Designing a minibinder against a retrotransposon gag domain-containing protein

A phenylalanine on one of the target's helices offers its ring to any approaching binder, with a second phenylalanine and an arginine about a turn away. It belongs to a retrotransposon gag domain-containing protein from Neoptera, and the site around it mixes hydrophobic and charged side chains from helices and loops. Every structure here is computed, and every effect on binding is estimated from the modelled interface rather than measured.

Target sequence: MEFKPPANLSLQGNLSENWRKFRQNFEIYLKASDKSTKDDETKIAIQLNIIGEDAVEVYNTFTLSETDMVSFPAVLKAFDDHCSPKKNIVFERFKFFSRVQQEGEGFDQFLTDIKKLSKSCEFGLLSDEMVRDRIVLGIYDKVMQERLLRVEDLDLAKAVNLCRAAEISNIKQTVTHSGRIVKLPNKFKDYFM

Starting binder sequence: SPDPNETPEERYQRRLIYLFFIVFTFGDQEAKDEVLRAIEAGASDDELLVLQTRLVAEIEAAQ

That phenylalanine is target Phe97. The binder has 63 residues in three helices, and its first helix lies across the site, touching Phe97 with Phe20 and Phe21. Its second helix meets target Val90 and Phe94, while its third helix and tail reach the target's C-terminal stretch, from Lys183 to Phe192. Each round makes one or more replacements in the incumbent, the best design so far, and is judged against it.

Round 1 puts valine in place of Phe24, on the binder's first helix, and predicted affinity increases. The phenylalanine rests against target Phe94 alone, whereas valine touches Phe94, Phe97 and Ser98, which suggests that a compact side chain nestles more closely against this target helix. Elsewhere, binder Arg14 reaches target Leu126, and binder Gln13 loses its hydrogen bond to target Arg93. Val24 is carried forward.

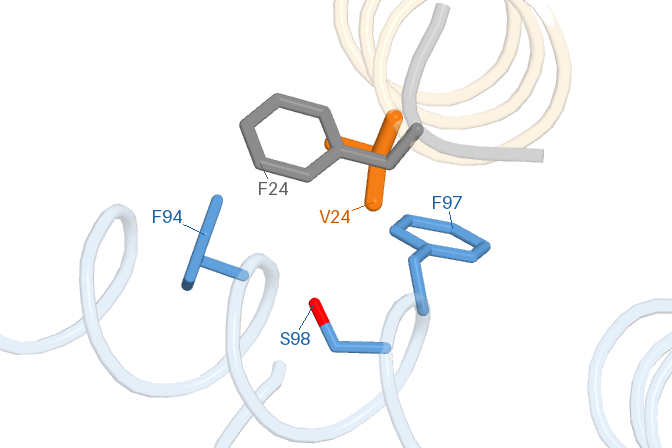
Valine (orange) in place of binder Phe24 (gray), with target Phe94, Phe97 and Ser98 in blue. In every panel, a dashed line is a polar contact in that particular model; the text follows the consensus of the predictions, so the two can differ.

In round 2, lysine stands in place of Glu40 on the second helix. Predicted affinity increases, and the variant becomes the incumbent. The glutamate only grazes target Lys87 and the lysine has no lasting partner, so direct contacts do not explain the gain. The effect may be indirect: binder Tyr18 shifts from target Leu126 and Phe192 toward Glu129 and Asp133, and binder Arg14 gains a hydrogen bond to the backbone of target Tyr191.

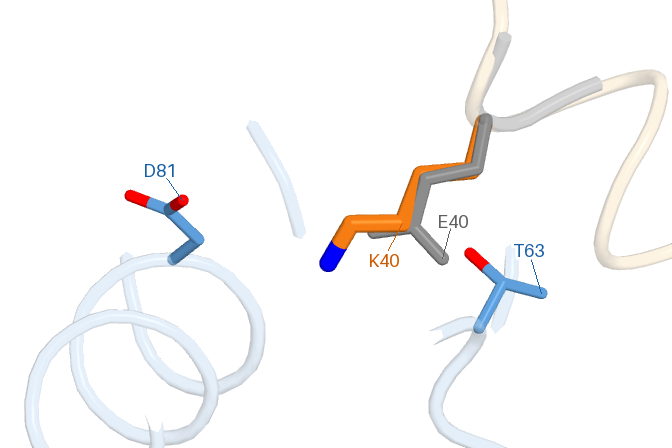
Lysine in place of binder Glu40, with the old binder laid onto the new pose and target Thr63 and Asp81 drawn.

Round 3 combines tryptophan in place of Phe26, at the end of the first helix, with serine in place of Ala41, on the second. Together they increase predicted affinity, and both are kept. Like the phenylalanine, the tryptophan lies against target Leu137, Lys183, Leu184 and Pro185. It gives up target Ile181, reaches Phe188 and hydrogen-bonds to the backbone of Val182, which a phenylalanine ring cannot do. Position 41 has no steady contact before or after, but this round alone cannot divide the credit.

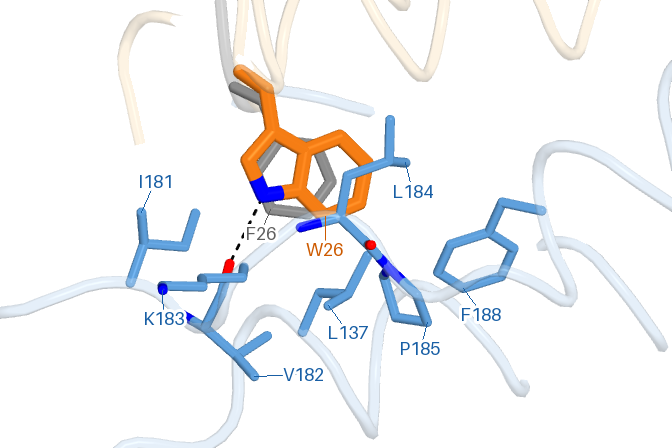
Tryptophan in place of binder Phe26, among target Leu137, Ile181 to Pro185 and Phe188.

With alanine in place of Val56 on the third helix, round 4 brings an increase in predicted affinity. In the incumbent, the valine touches target Leu184 and Lys189; alanine meets Phe192 instead. On the first helix, Tyr18 gains a hydrogen bond to target Glu129 and Phe21 meets target Tyr191, although Arg14 loses its bonds to the target backbone. Alanine generally suits a helix better than a beta-branched valine does, which may contribute. Ala56 joins the incumbent.

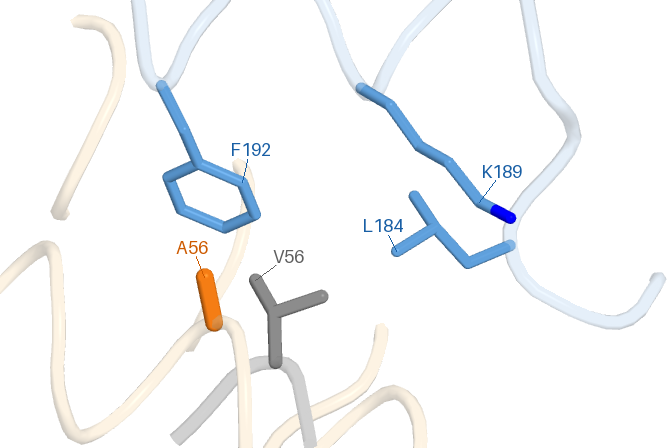
Alanine in place of binder Val56, with target Leu184, Lys189 and Phe192.

Round 5 tries phenylalanine in place of Trp26, and predicted affinity decreases sharply. The smaller ring regains target Ile181 but loses Phe188 and the hydrogen bond to the Val182 backbone. Since nothing else is replaced, tryptophan clearly matters in this version of the binder, probably through one or both of those lost contacts. The incumbent keeps Trp26.

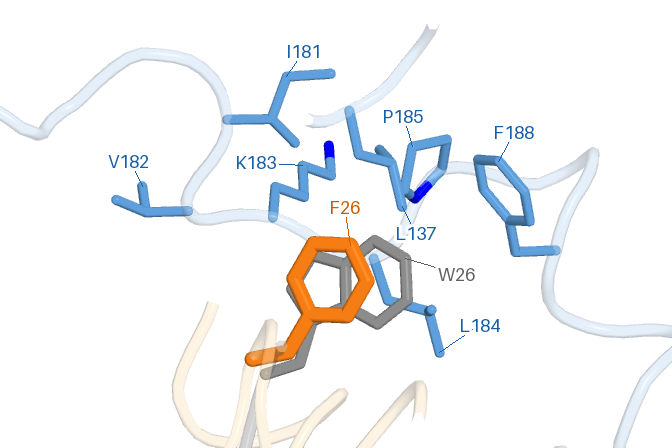
Phenylalanine in place of binder Trp26, with target Leu137, Ile181 to Pro185 and Phe188.

Serine in place of Leu36, on the second helix, leaves predicted affinity about the same in round 6. Both side chains merely brush target Val90, so there seems to be little hydrophobic contact to lose in this pose. Nearby, binder Ile39 comes to rest on Val90. The serine is not adopted.

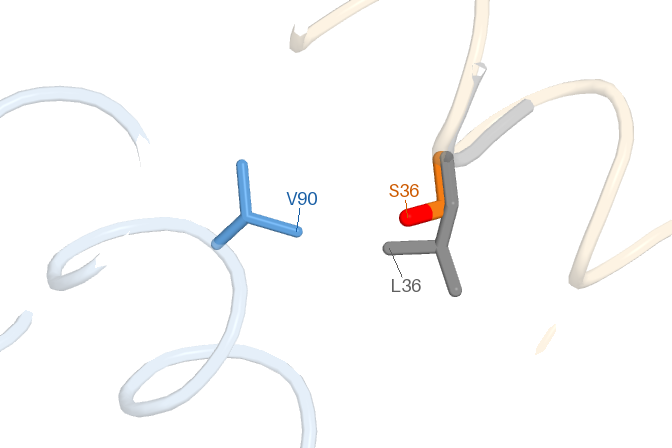
Serine in place of binder Leu36 near target Val90, with the old binder laid onto the new pose.

Round 7 makes three replacements: methionine in place of Phe20, phenylalanine in place of Trp26, and proline in place of Asp28, in the loop after the first helix. Predicted affinity increases, and all three pass into the incumbent. Methionine keeps the old ring's contacts with target Arg93, Phe94 and Phe97 while letting go of Val90, and binder Gln13 recovers its hydrogen bond to Arg93. Position 28 makes no steady contact as either residue, though proline may stiffen the loop.

Phe26 again lacks the bond to target Val182, but unlike in round 5 it holds on to Phe188. Reaching that ring may therefore matter more than the hydrogen bond. No single replacement can be credited, but the round shows that a change that is costly alone can belong to a favorable combination.

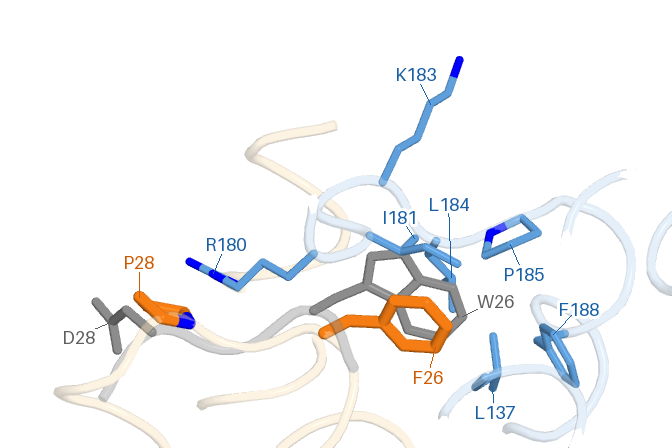
Phenylalanine in place of binder Trp26 and proline in place of Asp28, with the old binder laid onto the new pose and target residues including Leu137, Arg180, Leu184 and Phe188.

When round 8 puts valine in place of Met20, the result is a large decrease in predicted affinity. Valine still touches target Phe97 but no longer reaches Arg93 or Phe94. The residue that serves well one helical turn away, at position 24, is apparently too short here. Met20 stays.

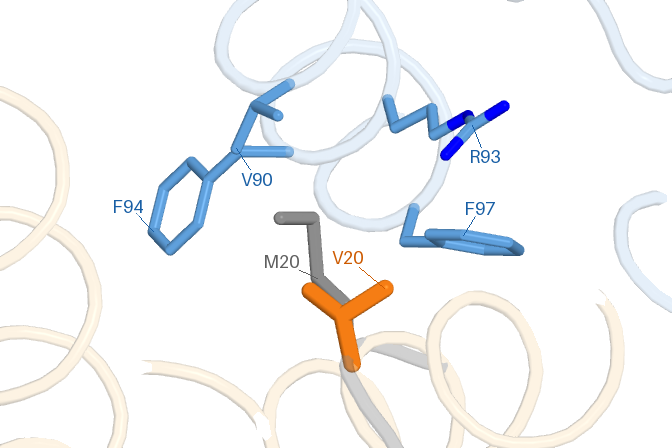
Valine in place of binder Met20, with target Val90, Arg93, Phe94 and Phe97.

Round 9 has tyrosine in place of Phe21, on the first helix, and predicted affinity hardly moves. The ring remains among target Phe97, Asp133, Leu137 and Phe188, trades Tyr191 for Met130, and adds a hydrogen bond to Asp133. Polar groups must shed water to bond at an interface, and that cost may cancel the benefit. The incumbent stands.

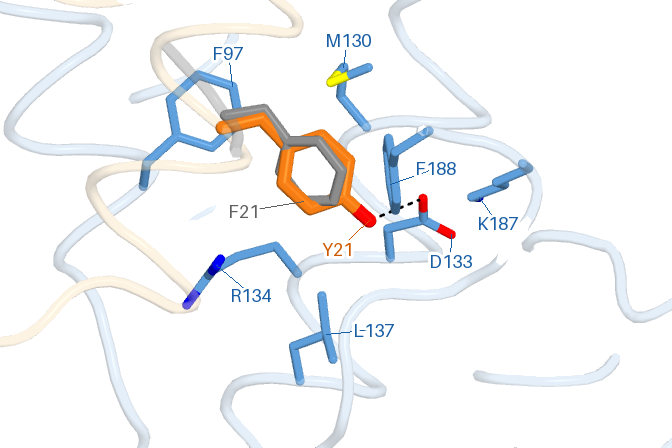
Tyrosine in place of binder Phe21, with target residues including Phe97, Met130, Asp133, Leu137 and Phe188.

Round 10 alters the second helix, with lysine in place of Leu36 and aspartate in place of Lys40. Predicted affinity is essentially unchanged, and neither is kept. Leu36 by now lies against target Phe91 and Phe94, and lysine retains Phe94, plausibly through the hydrocarbon part of its side chain. Position 40 still has no steady partner, and the tolerance of an acid here cautions against reading round 2 as a simple need for positive charge.

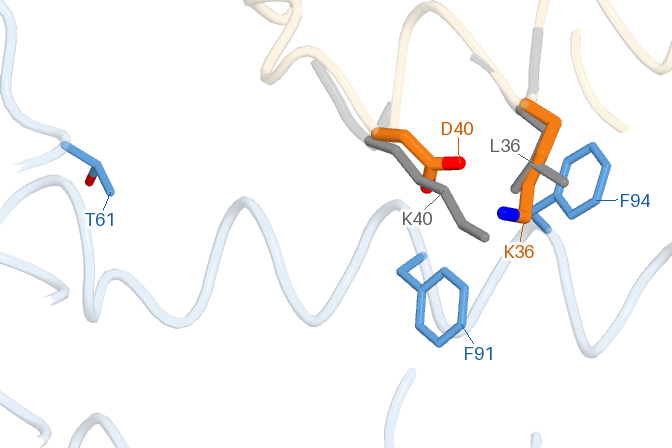
Lysine in place of binder Leu36 and aspartate in place of Lys40, with target Thr61, Phe91 and Phe94.

Methionine in place of Phe21 and tryptophan in place of Glu60 arrive together in round 11, with no appreciable change in predicted affinity. Methionine preserves the contacts with target Phe97, Leu137 and Phe188 but drops Asp133 and Tyr191. On the third helix, where glutamate only skims target Phe192, tryptophan spreads over Leu184, Lys189 and Phe192. A loss and a gain may be cancelling, or both replacements may be neutral. Both are set aside.

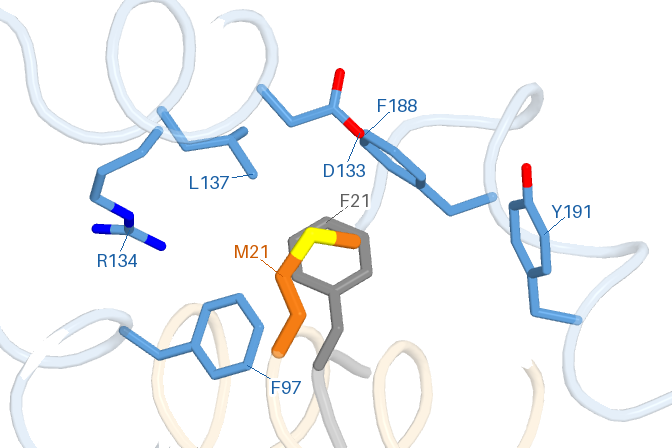
Methionine in place of binder Phe21, with target Phe97, Asp133, Arg134, Leu137, Phe188 and Tyr191.

In round 12, histidine goes in place of both Tyr18 and Phe21, and predicted affinity holds level. His18 keeps only target Tyr191, losing Leu126, Met130 and the hydrogen bond to Glu129. His21 retains target Phe97 and Leu137, exchanges Phe188 for Met130 and hydrogen-bonds to Tyr191. New contacts from binder Pro2 and Arg11 to target Met193 may help offset the losses. The incumbent is unchanged.

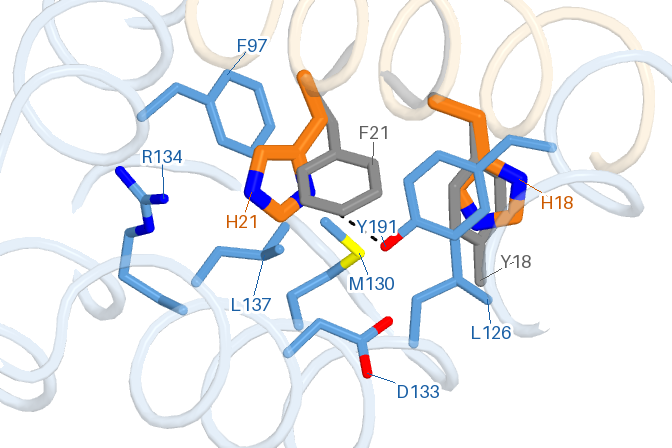
Histidines in place of binder Tyr18 and Phe21, with target residues including Phe97, Leu126, Met130, Leu137 and Tyr191.

Round 13 sets tyrosine in place of Met20, which decreases predicted affinity. Tyrosine touches target Arg93, Phe94 and Phe97 as methionine does, and even adds Val90, with a hydrogen bond to its backbone. Along the same helix, however, Gln13 loses its bond to target Arg93, and Ile17 and Tyr18 leave target Leu126. The rigid ring may nudge the helix out of position, at a cost that new contacts from binder Arg14 and Arg15 do not repay. Methionine is retained.

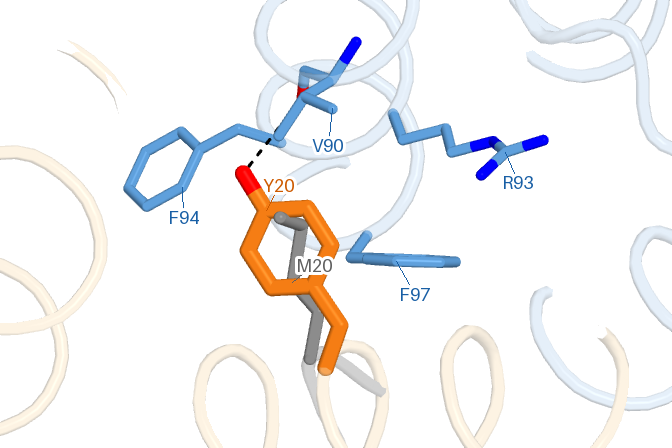
Tyrosine in place of binder Met20, with target Val90, Arg93, Phe94 and Phe97.

Round 14 pairs isoleucine in place of Lys32, on the second helix, with histidine in place of Asp45, on the third. Predicted affinity stays about where it was. The lysine sits near the like charge of target Arg180, whereas isoleucine leans on Phe94. Histidine settles against target Val90, where aspartate makes only glancing contact with Lys86 and Val90. Both changes look helpful, and the contacts do not clearly explain the flat result, though binder Phe26 does lose target Lys183. Neither is carried forward.

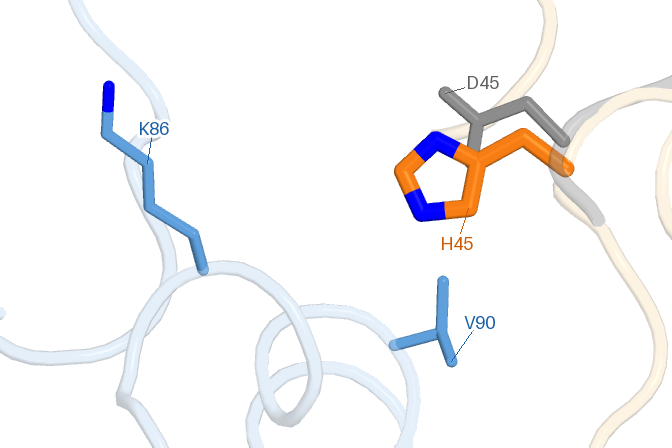
Histidine in place of binder Asp45, with target Lys86 and Val90.

Tyrosine in place of Ala56, in round 15, makes little difference to predicted affinity. It keeps target Phe192, adds Leu184 and hydrogen-bonds to the backbone of Lys189, while binder Gln13 loses its bond to target Arg93. Because so large a residue fits, the gain in round 4 is unlikely to reflect small size alone; contact with Phe192 or the removal of beta-branching is a likelier cause. Ala56 remains.

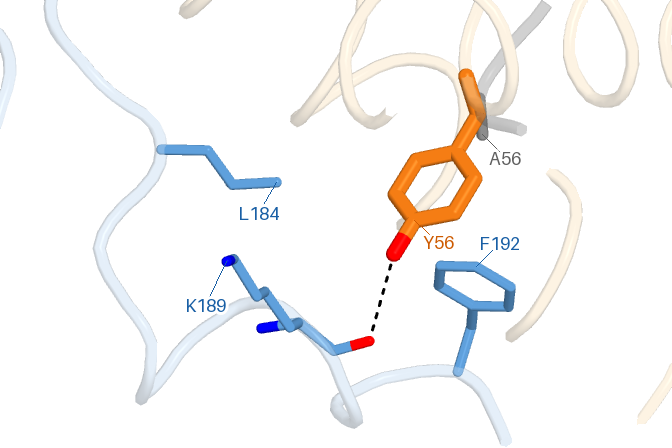
Tyrosine in place of binder Ala56, with target Leu184, Lys189 and Phe192.

Round 16 puts leucine in place of Gln63, at the binder's C-terminus, and predicted affinity is much the same. Leucine lies against target Lys183 and Leu184 as glutamine does, but the hydrogen bond to the Leu184 backbone disappears. A bond at a presumably mobile chain end may be worth little. Gln63 is kept.

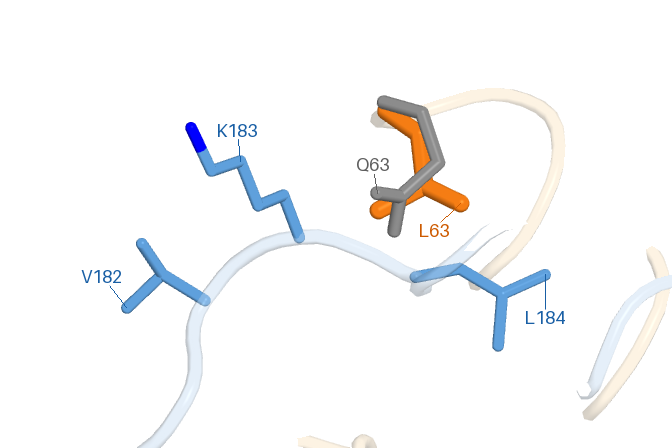
Leucine in place of binder Gln63, with target Val182, Lys183 and Leu184.

The best design overall is the incumbent from round 7. It differs from the start by Met20, Val24, Pro28, Lys40, Ser41 and Ala56, with position 26 back at phenylalanine. Its predicted affinity is far higher than that of the starting binder, and its interface is modelled with confidence.

Final binder sequence: SPDPNETPEERYQRRLIYLMFIVVTFGPQEAKDEVLRAIKSGASDDELLVLQTRLAAEIEAAQ

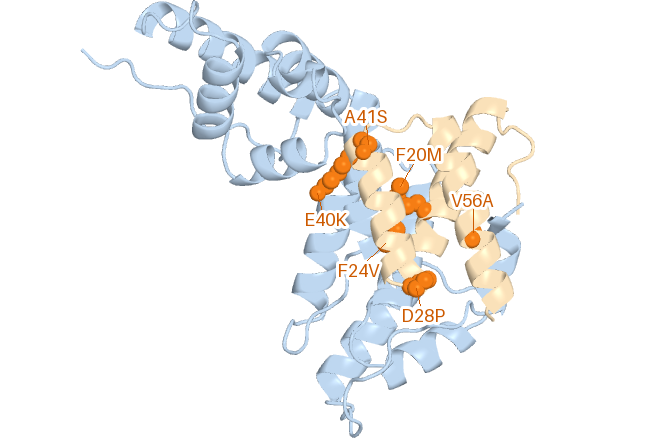
The whole final complex, with the target in pale blue, the binder in pale orange and the side chains that differ from the start as orange spheres.

For this target, the predictions favor a binder whose first helix lays a mostly hydrophobic face over target Phe94, Phe97, Leu137 and Phe188. Binder position 20 does best with a long, flexible methionine spanning target Arg93, Phe94 and Phe97, and position 24 with a compact valine. Position 26 suits an aromatic ring that lies along the target loop from Lys183 to Pro185 and reaches Phe188, with the choice of ring depending on the rest of the binder. Position 21 appears more forgiving, though every residue tried there keeps target Phe97 and Leu137. Around this core, binder Gln13 and Thr25, neither of them varied, hydrogen-bond to target Arg93 and Arg134 respectively, and alanine at position 56 is enough to meet target Phe192.

The predictions argue against a short valine or a bulky tyrosine at position 20, phenylalanine at 24 and valine at 56. They show no clear reward for extra hydrogen bonds at 21 or 56, or for added hydrophobic surface at 32, 60 or 63. What they favor most is a close fit along the first helix, with each side chain judged in the company of its neighbors.